# Reshaping a nanobody against an HTH crp-type domain

A protein surface that mixes greasy side chains, charges and exposed backbone poses a difficult chemical problem. A binder must cover the nonpolar parts while giving buried polar groups new partners to replace the water they lose. Here the surface belonged to an HTH crp-type domain-containing protein from Sphingomonadales, and the binder was a nanobody. Every binding outcome was a computational prediction drawn from predicted structures, and nothing was measured.

Target sequence: MSSGGTEDGMSQEGITPFLRVLRLILHSFLRQRMAWPGQRPEDMDIAFDIEAMAGTVGLSTGDMAAALDQLTGGGLIFWQNGVLRVMDPDGLVDAARVDPAQLSDWLSN

Starting nanobody: EVQLVESGGGLVQTGDSLRLSCAASGSISSKAIMAWFRQAPGKQRELVARVLSDGSTFYADFAKVRFTISRDTAKQTVYLQMSSLRPEDTAVYYCAVSEGFRNYWGQGTQVTVSS

Numbering is sequential along each chain and follows no antibody scheme. A script chose the changes, always in the nanobody, and each variant was compared with the parent sequence, the best design up to that point.

In the starting model, the nanobody's Ile33, Ala35, Phe37, Arg50, Ala96, Ser98 and Trp105 touched target Trp36. Its three variable loops, the CDRs, also made polar contacts with target Gln32, Asp45 and Asp49.

## p.Glu99Ser and p.Phe101Pro

This variant was strongly disfavored by the calculation. Both CDR3 residues had only grazed the target, near its Met53, yet no reliable complex emerged after the changes. Those faint contacts explained little, although proline restricts the backbone and may have distorted the loop.

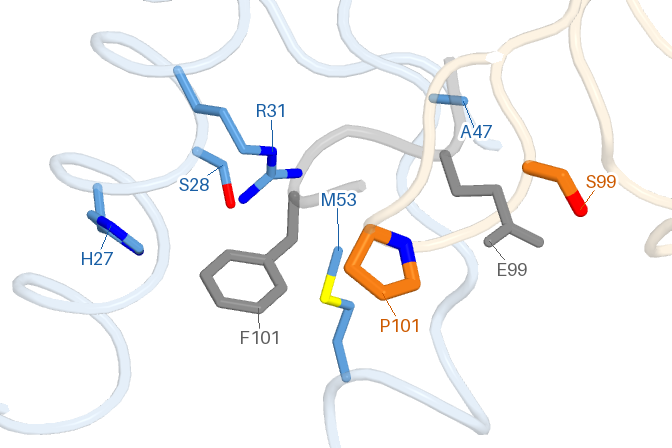
p.Phe101Pro and p.Glu99Ser near target Ser28, Arg31, Ala47 and Met53, with old side chains gray, new ones orange and target residues blue. Dashes in these pictures mark polar contacts in a single prediction; only those that persist from model to model count as bonds in the text.

## p.Ala35Phe, p.Arg50Met and p.Ser98Ala

Predicted affinity decreased sharply. All three original residues had touched target Trp36, and the variant could not be placed with confidence. Methionine could not reproduce Arg50's salt bridge to target Asp45, nor alanine the hydrogen bond from Ser98 to target Gln32, while phenylalanine may have crowded the tryptophan.

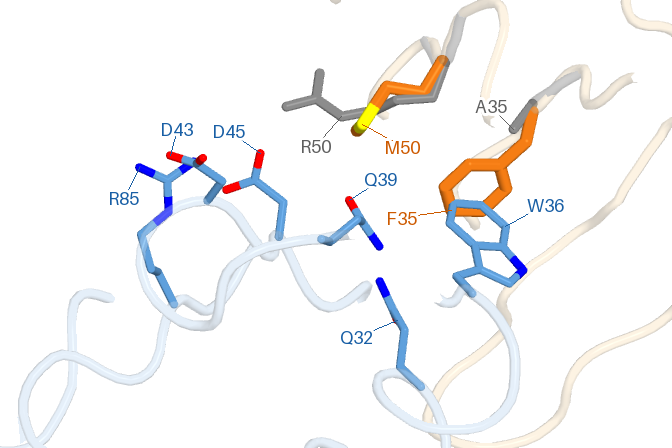
p.Arg50Met and p.Ala35Phe laid onto the parent's pose, near target Trp36 and Asp45.

## p.Lys31Leu and p.Gly100Asn

These changes were predicted to weaken binding greatly. In CDR1, Leu31 met target Gly82, whereas lysine had lain against target Asp49. In CDR3, Asn100 reached target Met53 and bonded to the Asp49 backbone, but the nanobody's Ser29 lost its bond to that aspartate. The added contacts may have come at the cost of shifting the loops.

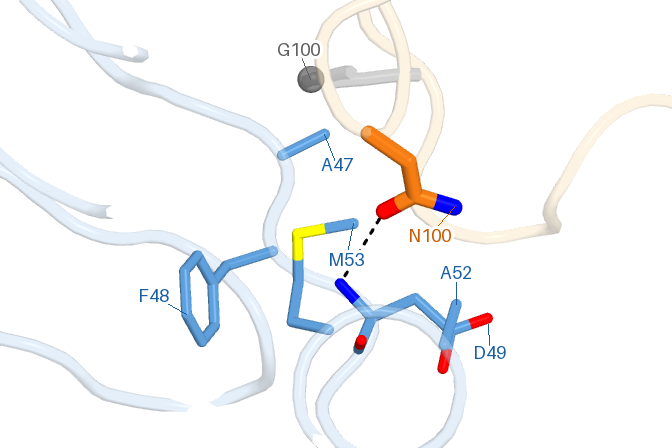
p.Gly100Asn near target Asp49 and Met53, with the old binder laid onto the new pose.

## p.Ser53Asp and p.Ser98Ala

The calculation weighed heavily against this pair. Ser53 in CDR2 had barely reached target Asn81, and the variant's placement was uncertain. Removing the Ser98 hydroxyl again sacrificed a partner for target Gln32, though the new negative charge could also have contributed.

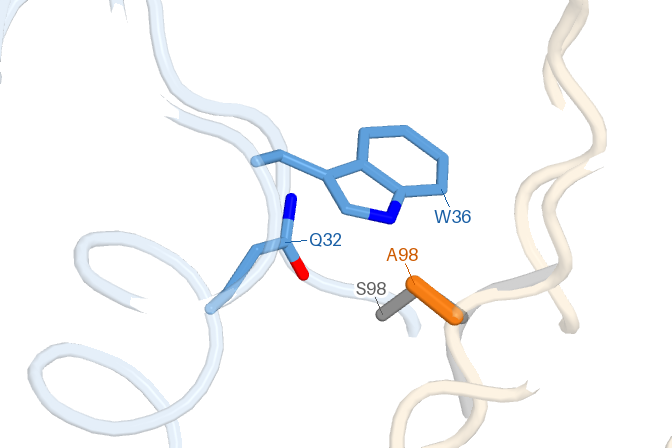
p.Ser98Ala laid onto the parent's pose, beside target Gln32 and Trp36.

## p.Ser98Thr and p.Glu99Gln

Despite their conservative chemistry, these changes caused a large decrease in predicted affinity. Threonine kept a hydroxyl like the one that had bonded to target Gln32, and Glu99 had hardly touched the target. Branching close to the backbone may have fitted poorly, but no dependable pose was available to show it.

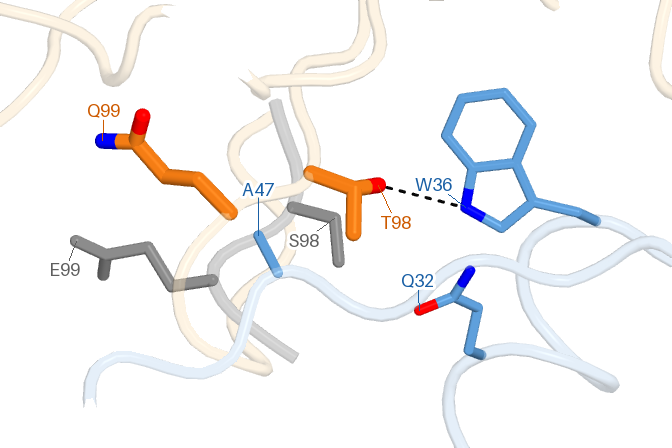
p.Ser98Thr and p.Glu99Gln near target Gln32, Trp36 and Ala47.

## p.Lys31Val, p.Glu99Ser and p.Asn103Asp

This variant was favored by the calculation and became the parent sequence. Compact Val31 rested on target Ala47, Asp49 and Gly82, where lysine had packed only against Asp49. Asn103 had touched target Ala35, whereas Asp103 formed a salt bridge with target Arg31 and a hydrogen bond with Trp36. The nanobody also gained contacts from Phe58 to target Asp43 and from the Gly100 backbone to target Arg31.

Ser99 remained peripheral. Its acceptance here suggested that proline had been the greater problem in the first variant.

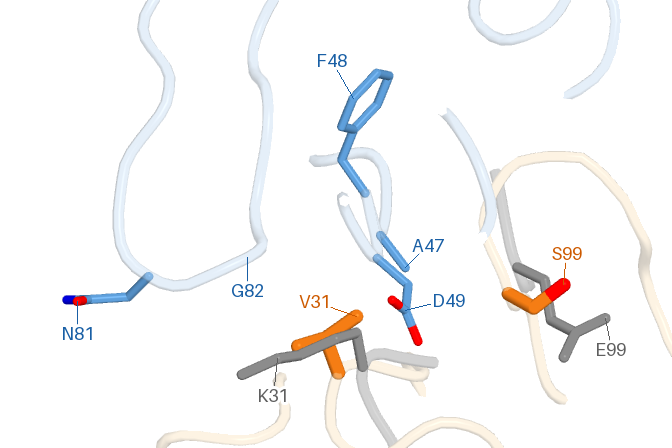
p.Lys31Val and p.Glu99Ser near target Ala47, Asp49 and Gly82.

## p.Phe58Tyr, p.Gly100Ala and p.Asp103Ser

Binding was predicted to weaken substantially. Tyr58 in CDR2 lost the contact with target Asp43, and Ala100 touched target Met53 in place of glycine's backbone bond to Arg31. Short, neutral Ser103 gave up both the salt bridge and the bond to target Trp36. New hydrogen bonds from the nanobody's Arg50 apparently could not compensate.

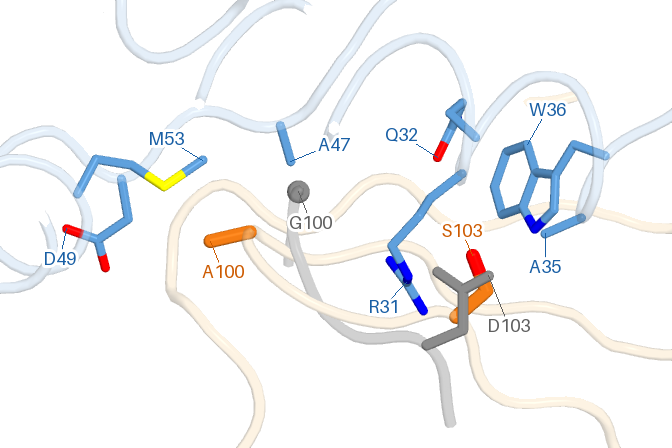
p.Gly100Ala and p.Asp103Ser near target Arg31, Trp36 and Met53.

## p.Arg50Lys and p.Ser98His

Predicted affinity increased, and both changes were carried forward. Lys50 in CDR2 kept the salt bridge to target Asp45 and bonded to target Gln39 and the Asp43 backbone. It also avoided arginine's close approach to the like charge of target Arg85.

His98 preserved serine's bond to target Gln32 and its contact with Trp36, while extending to target Ile46 and Ala47 and bonding to the Ala47 backbone. A flat ring with two polar nitrogens seemed well suited to this mixed patch. Nearby, the nanobody's Gly100 traded its bond to target Arg31 for a backbone-to-backbone bond with Ala47.

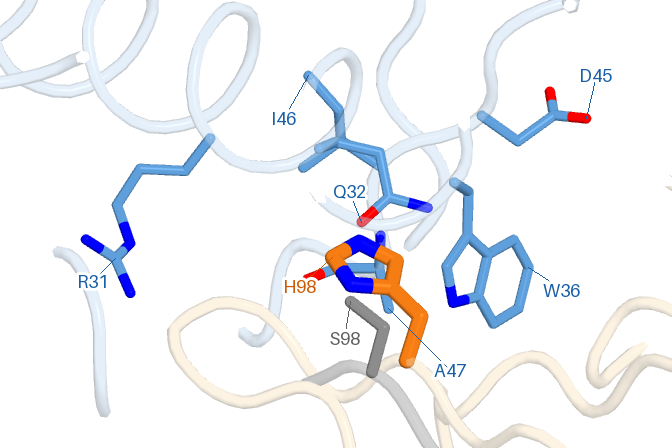
p.Ser98His among target Gln32, Trp36, Ile46 and Ala47.

## p.Phe101Leu and p.Asp103Tyr

The calculation favored this pair, which joined the parent sequence. Phe101 had by then lain against target Leu24, Met53 and Thr56. Leu101 instead settled on the helix bearing target His27, Ser28 and Arg31, bonding to Arg31 through its own backbone.

In the parent, Asp103 had touched target Ala35 and bonded to Trp36. Tyr103 spread across target Arg31, Gln32, Ala35 and Trp36 and hydrogen-bonded to Gln32. Broader coverage of the helix probably helped, although neither change was tested alone.

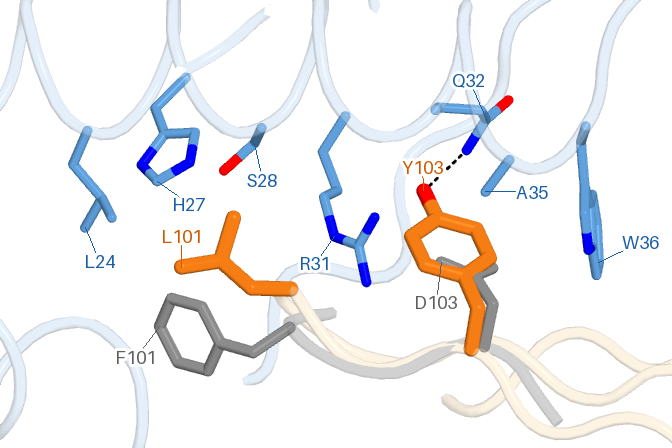
p.Phe101Leu and p.Asp103Tyr beside target His27, Ser28, Arg31, Gln32, Ala35 and Trp36.

## p.Ala96Asn and p.Gly100Leu

A steep decrease in predicted affinity followed. Asn96, at the base of CDR3, added a hydrogen bond to target Trp36, which alanine had simply touched. However, Leu100 leaned on target Asp49 and lacked glycine's bond to Ala47, while the nanobody's His98 lost its bond to target Gln32. The added bulk probably displaced the loop.

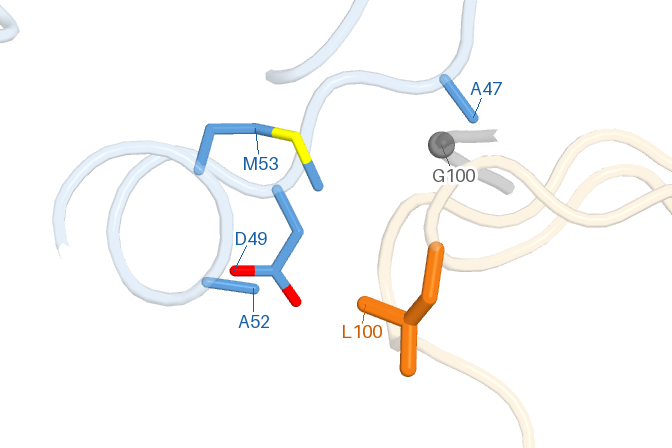
p.Gly100Leu near target Ala47 and Asp49.

## p.His98Ser and p.Tyr103Gly

These changes were disfavored by the calculation. Ser98 still bonded to target Gln32 but could not reach Ile46 or Ala47, and Gly103 held none of tyrosine's contacts. The nanobody's Gly100 also lost its backbone bond, consistent with the two rings having helped to seat CDR3.

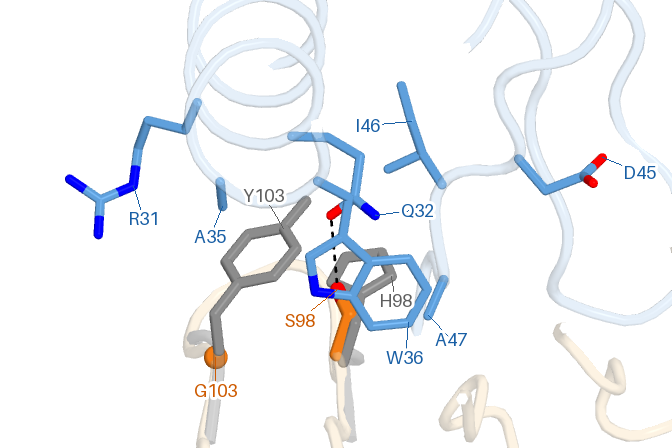
p.His98Ser and p.Tyr103Gly near target Arg31, Gln32, Trp36, Ile46 and Ala47.

## p.Phe58Tyr and p.Leu101Gly

Predicted affinity decreased. Tyr58 again lost touch with target Asp43, and Gly101 only brushed target Arg31 where leucine had covered three helix residues. Bonds from the nanobody's His98 to target Gln32 and from Gly100 to target Ala47 also disappeared, suggesting that leucine had steadied its neighbors.

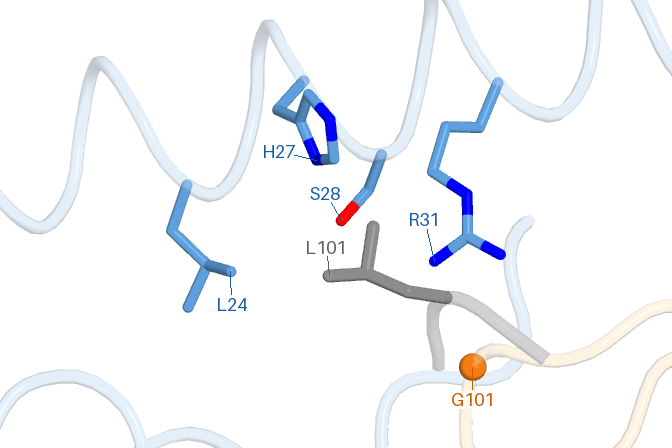
p.Leu101Gly near target His27, Ser28 and Arg31.

## p.Phe58Tyr and p.Ala96Gln

This combination was predicted to weaken binding severely. It altered the residues resting on target Asp43 and Trp36, and yielded no trustworthy pose. Tyr58 had been less costly in the preceding variant, so crowding of the tryptophan by Gln96 was a plausible contributor.

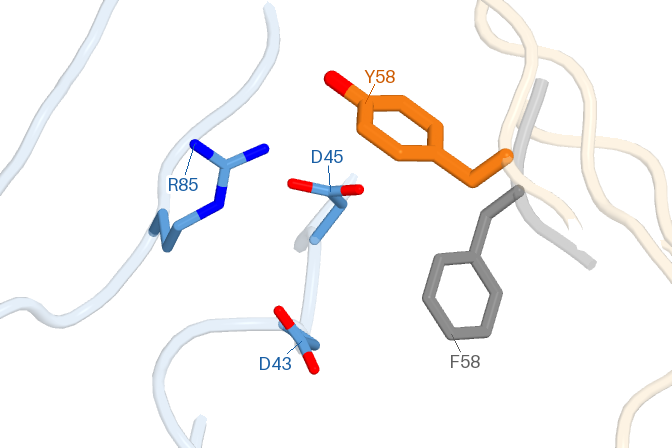
p.Phe58Tyr near target Asp43, Asp45 and Arg85.

## p.Ala96Ile and p.Tyr103Val

The calculation strongly disfavored these two branched, nonpolar replacements. Neither kept steady contact with the target, although both original residues had touched its Trp36. The nanobody's framework Trp105 also lost contact with that ring. Shape apparently mattered more here than hydrophobicity alone.

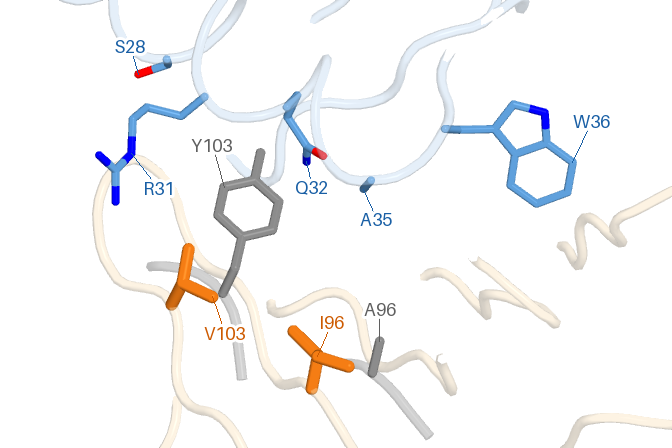
p.Tyr103Val and p.Ala96Ile near target Arg31, Gln32, Ala35 and Trp36.

## p.Ser29Lys, p.Ala96Tyr and p.Ser99Gly

Predicted affinity fell far below that of the parent sequence, and no convincing complex formed in the model. Lys29 in CDR1 replaced the hydroxyl that had bonded to target Asp49, while Gly99 removed a marginal side chain. Tyr96 may have been too large for alanine's space beside target Trp36.

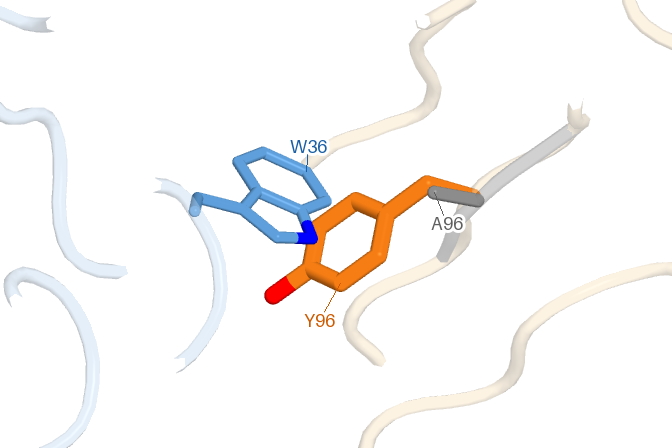
p.Ala96Tyr laid onto the parent's pose, beside target Trp36.

## p.Ile33Tyr and p.Phe58Arg

This variant was heavily disfavored by the calculation. Ile33 in CDR1 had fitted among target Trp36, Asp45 and Ala47, where tyrosine may have lacked room. Arg58 offered a positive charge where phenylalanine had met target Asp43, but the pose was too uncertain to support any pairing.

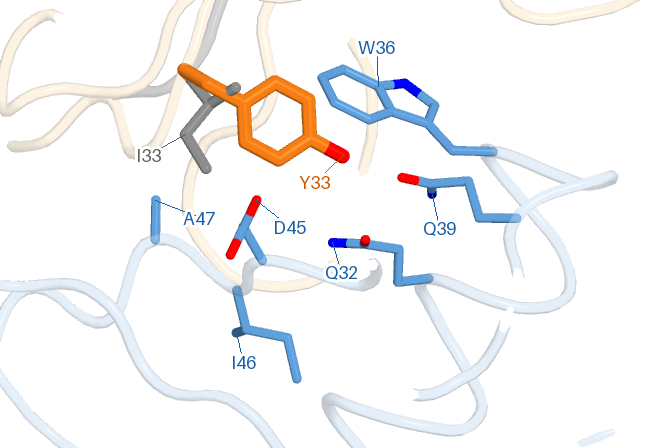
p.Ile33Tyr laid onto the parent's pose, near target Trp36, Asp45 and Ala47.

## p.Lys50His and p.Gly100Gln

These changes were predicted to weaken binding markedly. His50 hydrogen-bonded to target Gln39 and Asp45 but, being shorter and mostly neutral, lacked lysine's salt bridge and its bond to the Asp43 backbone. Gln100 lost glycine's bond to target Ala47, and the nanobody's Leu101 slipped off target His27 and Ser28.

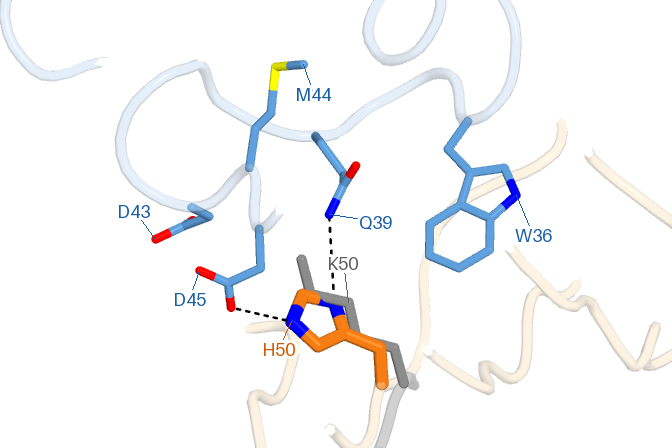
p.Lys50His near target Gln39, Asp43 and Asp45.

## The resulting design

The best design carried p.Lys31Val, p.Arg50Lys, p.Ser98His, p.Glu99Ser, p.Phe101Leu and p.Asn103Tyr, the last reached by way of aspartate. Its interface was modelled with confidence, and its predicted affinity was far higher than at the start.

Final nanobody: EVQLVESGGGLVQTGDSLRLSCAASGSISSVAIMAWFRQAPGKQRELVAKVLSDGSTFYADFAKVRFTISRDTAKQTVYLQMSSLRPEDTAVYYCAVHSGLRYYWGQGTQVTVSS

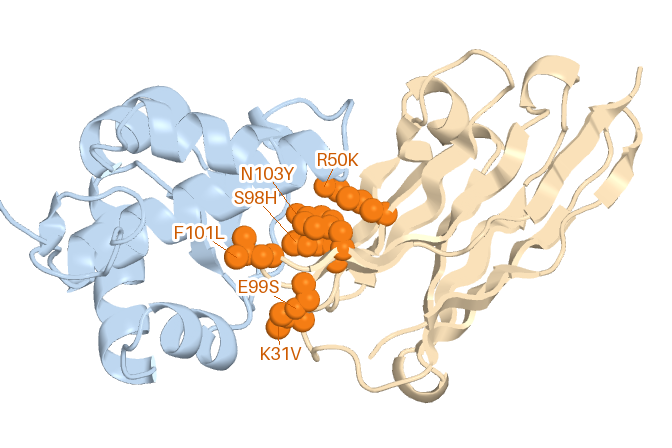
The whole final complex, with the target pale blue, the nanobody pale orange and side chains that differ from the start as orange spheres.

## What this target wanted from a binder

The predictions favored enclosing target Trp36 with small Ala35 and Ala96, aliphatic Ile33, and the rings of Phe37, His98, Tyr103 and Trp105. Within CDR3, they favored a hydrogen-bonding ring at position 98 to link target Gln32 and Ala47, and glycine at 100 for a close backbone approach. Nonpolar Leu101 and aromatic Tyr103 covered the target's helix.

Around that core, the preferred design had a flexible positive side chain at position 50 for target Asp45, phenylalanine at 58 against target Asp43, and compact Val31 and hydrogen-bonding Ser29 beside target Asp49.

The calculation disfavored every variant that enlarged nanobody position 33, 35, 96 or 100, removed the charge at 50, replaced Phe58, or shrank Leu101 or Tyr103. Because changes always came in groups, these patterns were inferences about individual positions. Taken together, they favored adding contact while preserving the fit around target Trp36 and the hydrogen bonds that seated CDR3.